Client: The target is translation initiation factor 1A from Methanoplanus, possibly just one domain of it.

Target sequence: MEFLASYKGNNNPGEAIIRVKLPNKKKDEIFATADLMLGANHIRVRCYDGITRTGRIKGKIKKRVWIREGDVLIVVPWSFQDEKCDIIYRYTRPQVEWLRKNKYI

My starting antibody Fv, with heavy (HC) and light (LC) variable domains: VH: QVQLLESGAELARPGASVKLSCKASGYTFLSSSIQWVRQRPGQGLEWIGAIYPYSGNTRYSQKFKGKATLTADTSSSTASMQLSSLASEDSAVYYCARRRGIKSYWGQGTSVTVSS VL: DIQMTQSPSSLSASLGGKVTITCKANQDVYNSLAWYQHKPGKGPRLLIYYASWLESGISSRFSGSGSGRDYSFSISNLEPEDAATYYCLQLSNNQWTFGGGTKLEIK

In silico complex, binder last:
């Protein structure tokens, strides 16, 4: 599910429009926070289901996005190994602010 | 429907060992950890440890290292806990629990009584 | 190991009232904190996960808040079936620690 959100970036009377997707529960997607960079495209993540996992960065996000400690993510736990997940999305700062204002996080 | 069926009550002498079992059904056994928790009479819940059936990895509370040994048998979807060198303070109700995502599901509890 | 200090250990309150229970960790648990209700003869029941998120099917009379090391749990508009023992549970780094519990009596 995605939301189009207005976000006031500076003192411009026009509003910036951002896309804010939510984790898709049907695909077992959940929020997570990056905790520790483990190297080799692996990050320890604190998932919003309360489980800490080793996250693997998926190829598309690996090429485009630099993940840092504290970043909010969407992850998918591995079906047969609940200790691991795939990291599939990283939120931008304006998107995180929107999520917090709307109590999604 | 997720079910965790624990083995029946145990009566043991001090110094003995017992093995408690927790048979899982209604979900893919490999997909989540099995947690073990005890409650002594009149006391709160104490975490003992966890086993991850897919990897075989275990984690133990410092208090229960050397006391408890966790195993899992994927062919029977059964997690087991062996308690060794039993003493009177080990008399308690022992629970197994599954947590996957936000869902948690608990067995009914197994009573262990250690008496001379 | 992470330690959880839960207060108070027991509590008595009137129907329709409100109670608040706290848990303090000896280190940051990063909102990996749940609240459970436990009644005799039954397994514990999850009420709140990730510090403040209400489990599906749980009344909104239950709420949680907090971050870092300090967490709170409240029950508003108390009902007779709320009599139980309540526990916080931290699960940061996949090691569980229960708080000492709070026995709630409804008078």

What is the site like?

Consultant: Numbering runs sequentially along each chain, without an antibody scheme. The site spans strands and loops, including target R46 to T52 and P77 to E83. The starting LC sits mainly on the first stretch, while the HC reaches target D49 and the second. Every structure and binding effect here is computed rather than measured.

Client: What happens with LC W to T at position 53 plus LC S to P at position 92?

Consultant: Predicted binding is about the same, so neither is kept. LC W53 only grazes target Y48, Y104 and I105, whereas T53 hydrogen-bonds to target K25. LC position 92 has only slight contact either way. LC Y30 and N93 lose their hold on target R46, so gains and losses may cancel.

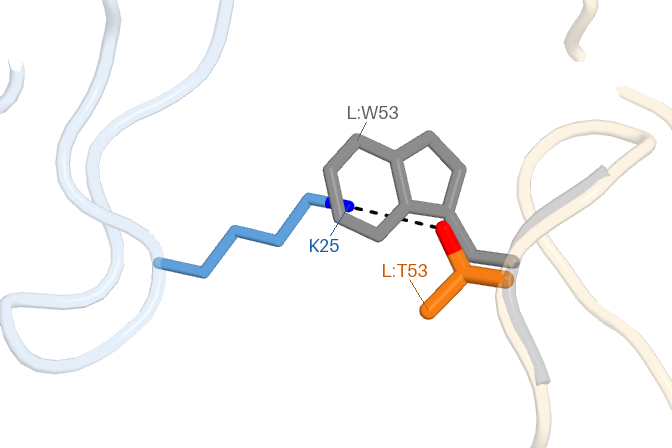
LC W to T at position 53 near target K25, with the old binder overlaid on the new pose, the old side chain gray, the new one orange and target residues blue. Here and below, any dashes link polar atoms that lie close in one sampled model; the text goes by what most predictions agree on, which may be fewer bonds.

Client: And HC N to E at position 57 with LC W to S at position 53?

Consultant: That variant ranks lower and is dropped. HC N57 hydrogen-bonds to target E83, but E57 makes no lasting contact, and neither does LC S53. An acid may be a poor partner for E83, though the two mutations cannot be judged separately.

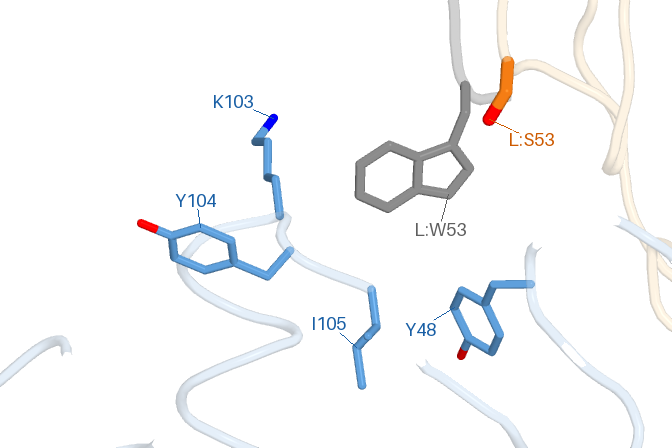
LC W to S at position 53, with target Y48, K103, Y104 and I105.

Client: What about HC I to V at position 102 with LC N to H at position 31?

Consultant: The pair is predicted to improve binding and becomes the best design so far. HC position 102 packs against target D49 either way. LC N31 has no steady partner, while the H31 ring rests on target Y48 and I105. The pose shifts, and LC S32 gains a hydrogen bond to the target's Y48 backbone. The added packing plausibly helps, but neither mutation is tested alone.

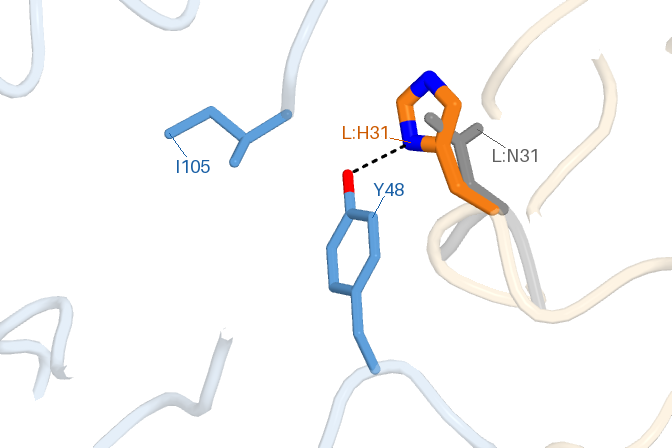
LC N to H at position 31 beside target Y48 and I105, with the old binder overlaid on the new pose.

Client: Suppose we change HC K to D at position 103.

Consultant: This variant is predicted to bind more tightly, and the mutation is carried forward too. HC K103, in CDR-H3, has no stable target contact, whereas D103 forms a salt bridge with target K25. Replacing a positive charge with a negative one near that lysine probably explains the gain.

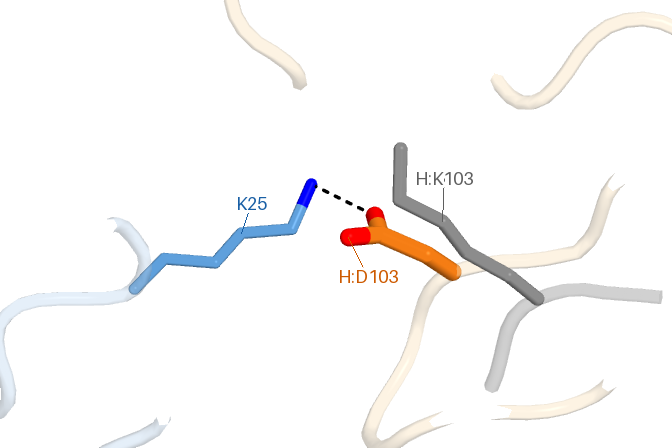
HC K to D at position 103, with target K25.

Client: How does HC S to W at position 32 fare?

Consultant: It ranks far lower and is discarded. The serine in CDR-H1 just brushes target D82. With tryptophan, no reliable pose emerges, so a lack of room for the large ring is only an inference.

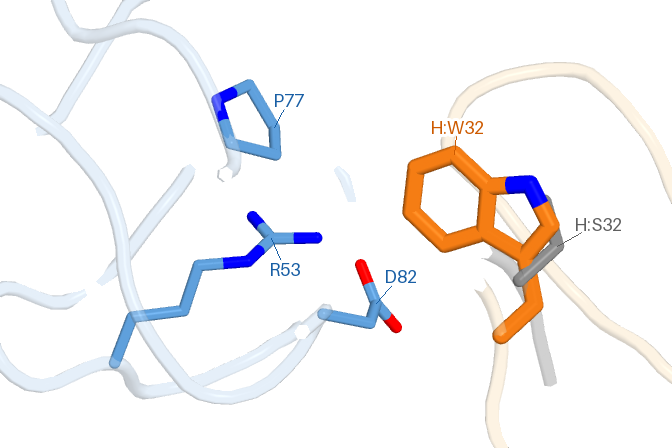
HC S to W at position 32, with target R53, P77 and D82.

Client: And LC S to E at position 92?

Consultant: It is predicted to impair binding, so serine stays. LC S92, in CDR-L3, lightly touches target R46 and G50, and E92 makes a salt bridge with R46. The contacts do not explain the decline.

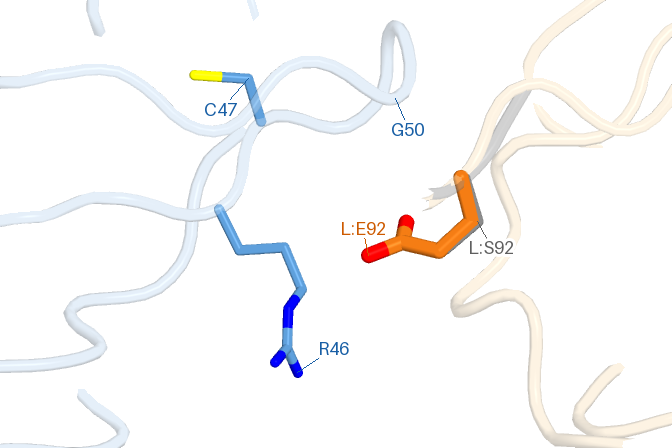
LC S to E at position 92, with target R46, C47 and G50.

Client: What does HC S to L at position 31 do?

Consultant: The variant is predicted to bind far more weakly and is set aside. Serine skims target S79, F80 and D82, while leucine packs against S79 and F80. However, HC T28 leaves target F80, HC Y54 moves from target Q81 to F80, and HC S55 loses its hydrogen bond to target E83. The extra bulk may disturb how these loops fit.

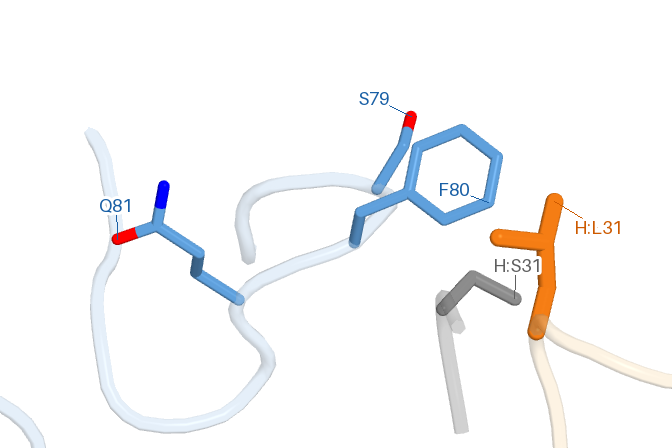
HC S to L at position 31, with target S79, F80 and Q81.

Client: How about LC L to N at position 91?

Consultant: It is predicted to diminish binding sharply, so leucine remains. LC L91 hardly meets target D49 and G50, and N91 adds a hydrogen bond to the G50 backbone. But the pose shifts: HC S55 and N57 release target E83, and HC R100 loses a salt bridge with target D28. Leucine may help hold the loops in place.

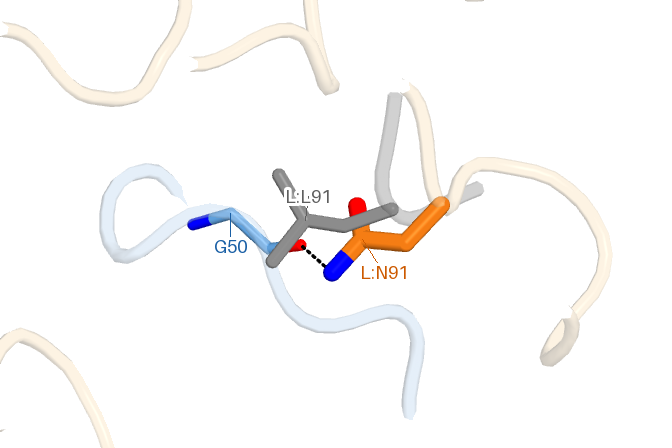
LC L to N at position 91 near target G50, with the old binder overlaid on the new pose.

Client: What of LC W to A at position 53?

Consultant: Alanine ranks lower and is not adopted. In the best design so far, LC W53 packs against target L22, F31 and Y104 and hydrogen-bonds to the Y104 backbone. Alanine keeps none of this, and the pose moves. The ring seems to matter once seated in this hydrophobic patch, which would fit its earlier replacement by threonine, when it made only glancing contact, showing no net cost.

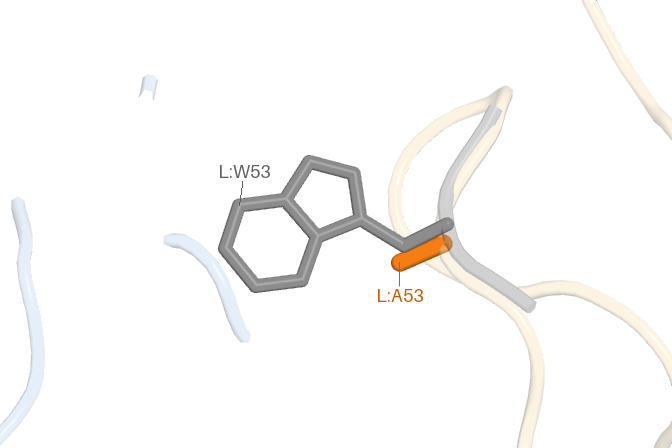
LC W to A at position 53, with the old binder overlaid on the new pose and no target residue near enough to draw.

Client: And LC S to T at position 92?

Consultant: The ranking is essentially unchanged, and serine is retained. Both small hydroxyl side chains sit at the fringe of target R46 and G50. LC S32 gains a hydrogen bond to the G50 backbone, without evident benefit.

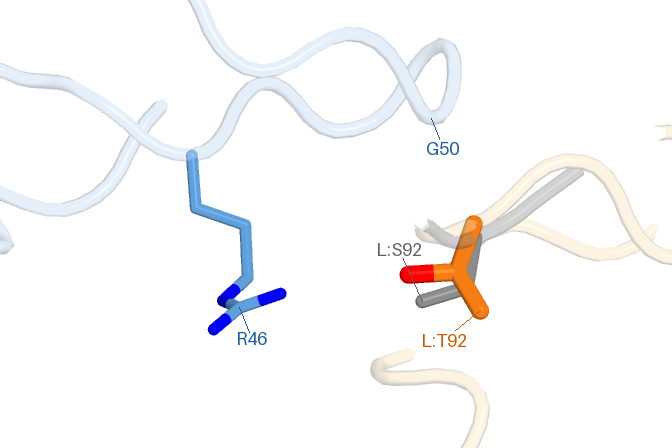
LC S to T at position 92, with target R46 and G50.

Client: What if we change LC S to Y at position 32?

Consultant: That is predicted to impair binding severely, and it is rejected. This CDR-L1 serine hydrogen-bonds to the target's Y48 backbone. Tyrosine yields no trustworthy pose, perhaps because its ring cannot fit so close to the target's main chain.

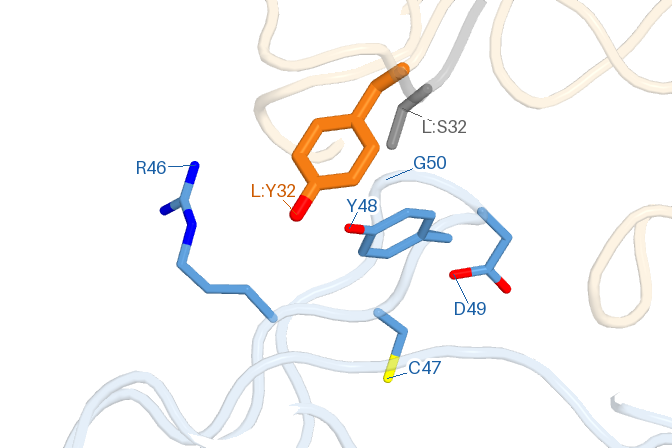
LC S to Y at position 32, with target R46 through G50.

Client: And LC Y to R at position 30?

Consultant: The variant is predicted to bind more weakly, so tyrosine stays. Its ring packs against target R46, whereas arginine puts a positive charge beside that one, where repulsion is likely. LC W53 also loses its hydrogen bond to the target's Y104 backbone.

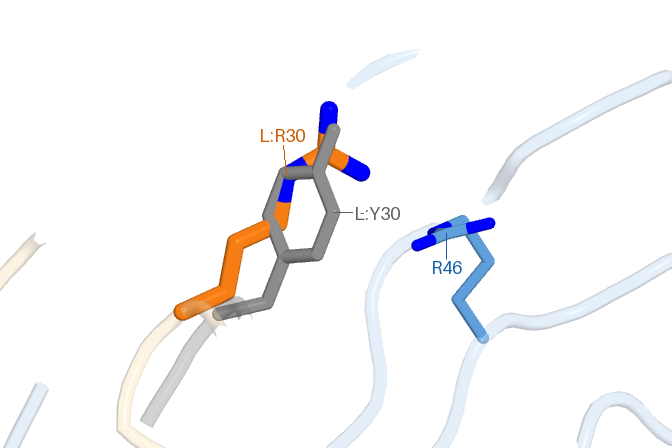
LC Y to R at position 30, with target R46.

Client: What about LC H to L at position 31 with LC W to M at position 53?

Consultant: Together they rank lower, and neither is kept. Leucine still packs against target Y48 and I105, as histidine does. Methionine retains target Y104 but gives up tryptophan's packing on target L22 and F31 and its backbone hydrogen bond. That loss is the likelier cause, though the pairing leaves it unproven.

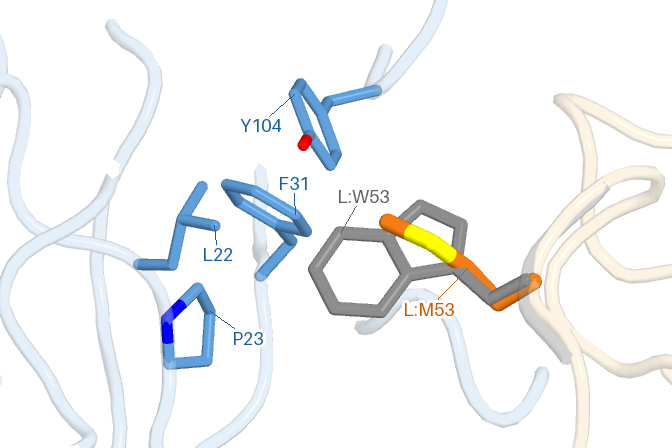
LC W to M at position 53, with target L22, P23, F31 and Y104.

Client: How do HC S to E at position 55 and HC V to I at position 102 fare together?

Consultant: They rank about level with the best design so far, which stands. Valine and isoleucine both pack against target K25 and D49. HC E55 trades serine's hydrogen bond to target E83 for a like charge nearby, and HC Y52 and N57 also let go of E83. New packing of HC L30, S31 and Y54 on target F80 may compensate.

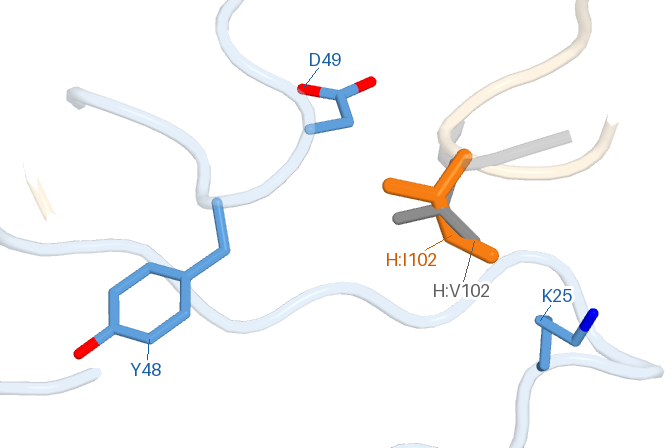
HC V to I at position 102, with target K25, Y48 and D49.

Client: And HC S to E at position 55 with LC V to L at position 29?

Consultant: Predicted binding holds steady, and neither is taken up. LC position 29 has no consistent target contact with either side chain. HC E55 again sits near target E83 without serine's hydrogen bond, and the same gains on target F80 appear, suggesting a similar trade.

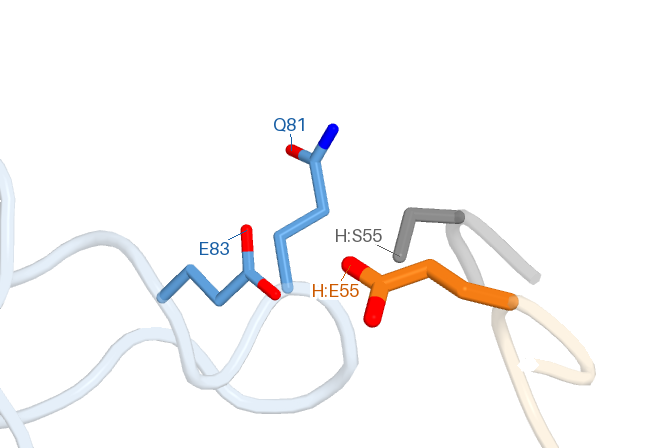
HC S to E at position 55, with target Q81 and E83.

Client: What happens with HC G to A at position 101?

Consultant: It is predicted to boost binding, giving a new best design so far. Glycine grazes target I30 and D49, and alanine also brushes target D28. Neighboring HC R100 gains packing on target D28 and P77, and HC Y52 on target I51, though some other packing is lost. Since alanine touches so little, it may act by stiffening CDR-H3.

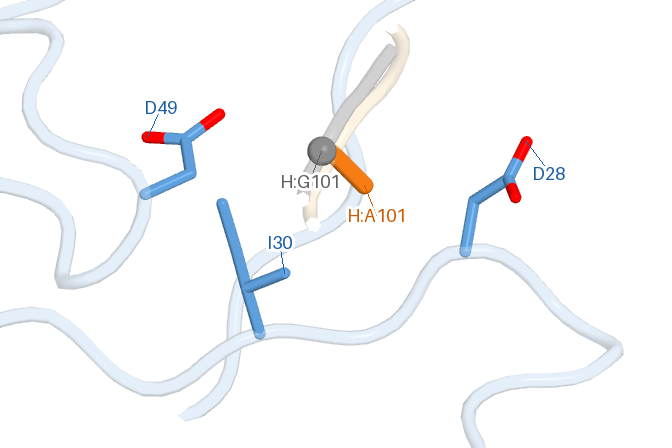
HC G to A at position 101, with target D28, I30 and D49.

Client: And LC S to A at position 32?

Consultant: This is predicted to diminish binding, so serine is kept. Alanine lacks the hydroxyl that bonds to the target's Y48 backbone and only skims Y48, D49 and G50. HC Y52 and S55 also lose target E83. Taken with the tyrosine variant, this suggests the position needs both small size and a hydrogen-bonding group.

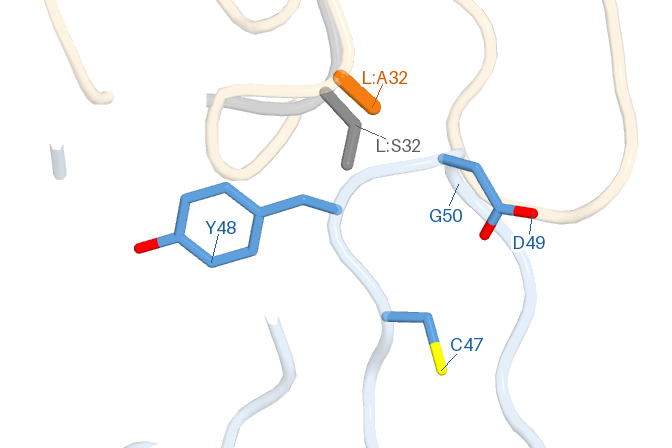
LC S to A at position 32, with target C47 through G50.

Client: Which design comes out best overall?

Consultant: The one with HC G to A at position 101, I to V at position 102 and K to D at position 103, plus LC N to H at position 31. It ranks far higher than the start, and its predicted interface is confident.

Final sequence: VH: QVQLLESGAELARPGASVKLSCKASGYTFLSSSIQWVRQRPGQGLEWIGAIYPYSGNTRYSQKFKGKATLTADTSSSTASMQLSSLASEDSAVYYCARRRAVDSYWGQGTSVTVSS VL: DIQMTQSPSSLSASLGGKVTITCKANQDVYHSLAWYQHKPGKGPRLLIYYASWLESGISSRFSGSGSGRDYSFSISNLEPEDAATYYCLQLSNNQWTFGGGTKLEIK

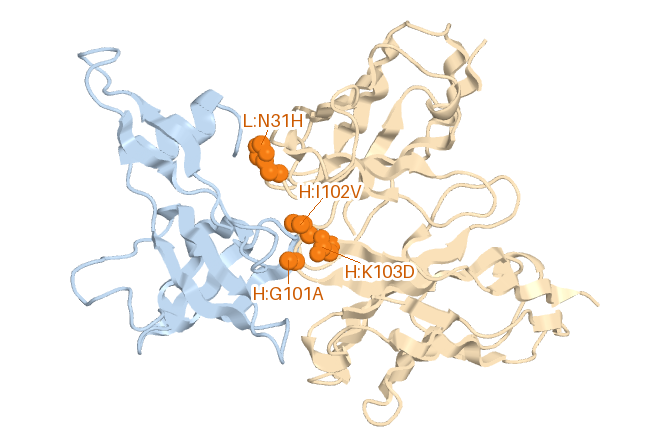
The whole final complex, with the target pale blue, the binder pale orange and side chains that differ from the start as orange spheres.

Client: So what does this target want from a binder?

Consultant: In CDR-H3, the predictions favor an acid at HC 103 for target K25 and alanine over glycine at HC 101. HC R100, never varied, bridges target D28 and D82. On the LC, they favor tryptophan at 53 against target L22, F31 and Y104, tyrosine at 30 against target R46, serine at 32 for the Y48 backbone, and leucine at 91. Histidine at LC 31 covers target Y48 and I105, though its own contribution is not isolated. HC S55 and N57 hydrogen-bond to target E83, but those bonds appear tradable for packing on target F80.

The predictions disfavor bulk at HC 31, HC 32 and LC 32, a positive charge at LC 30, and glutamate at LC 92. A new salt bridge or hydrogen bond is not enough in itself to improve predicted binding, especially if the surrounding interface gives way.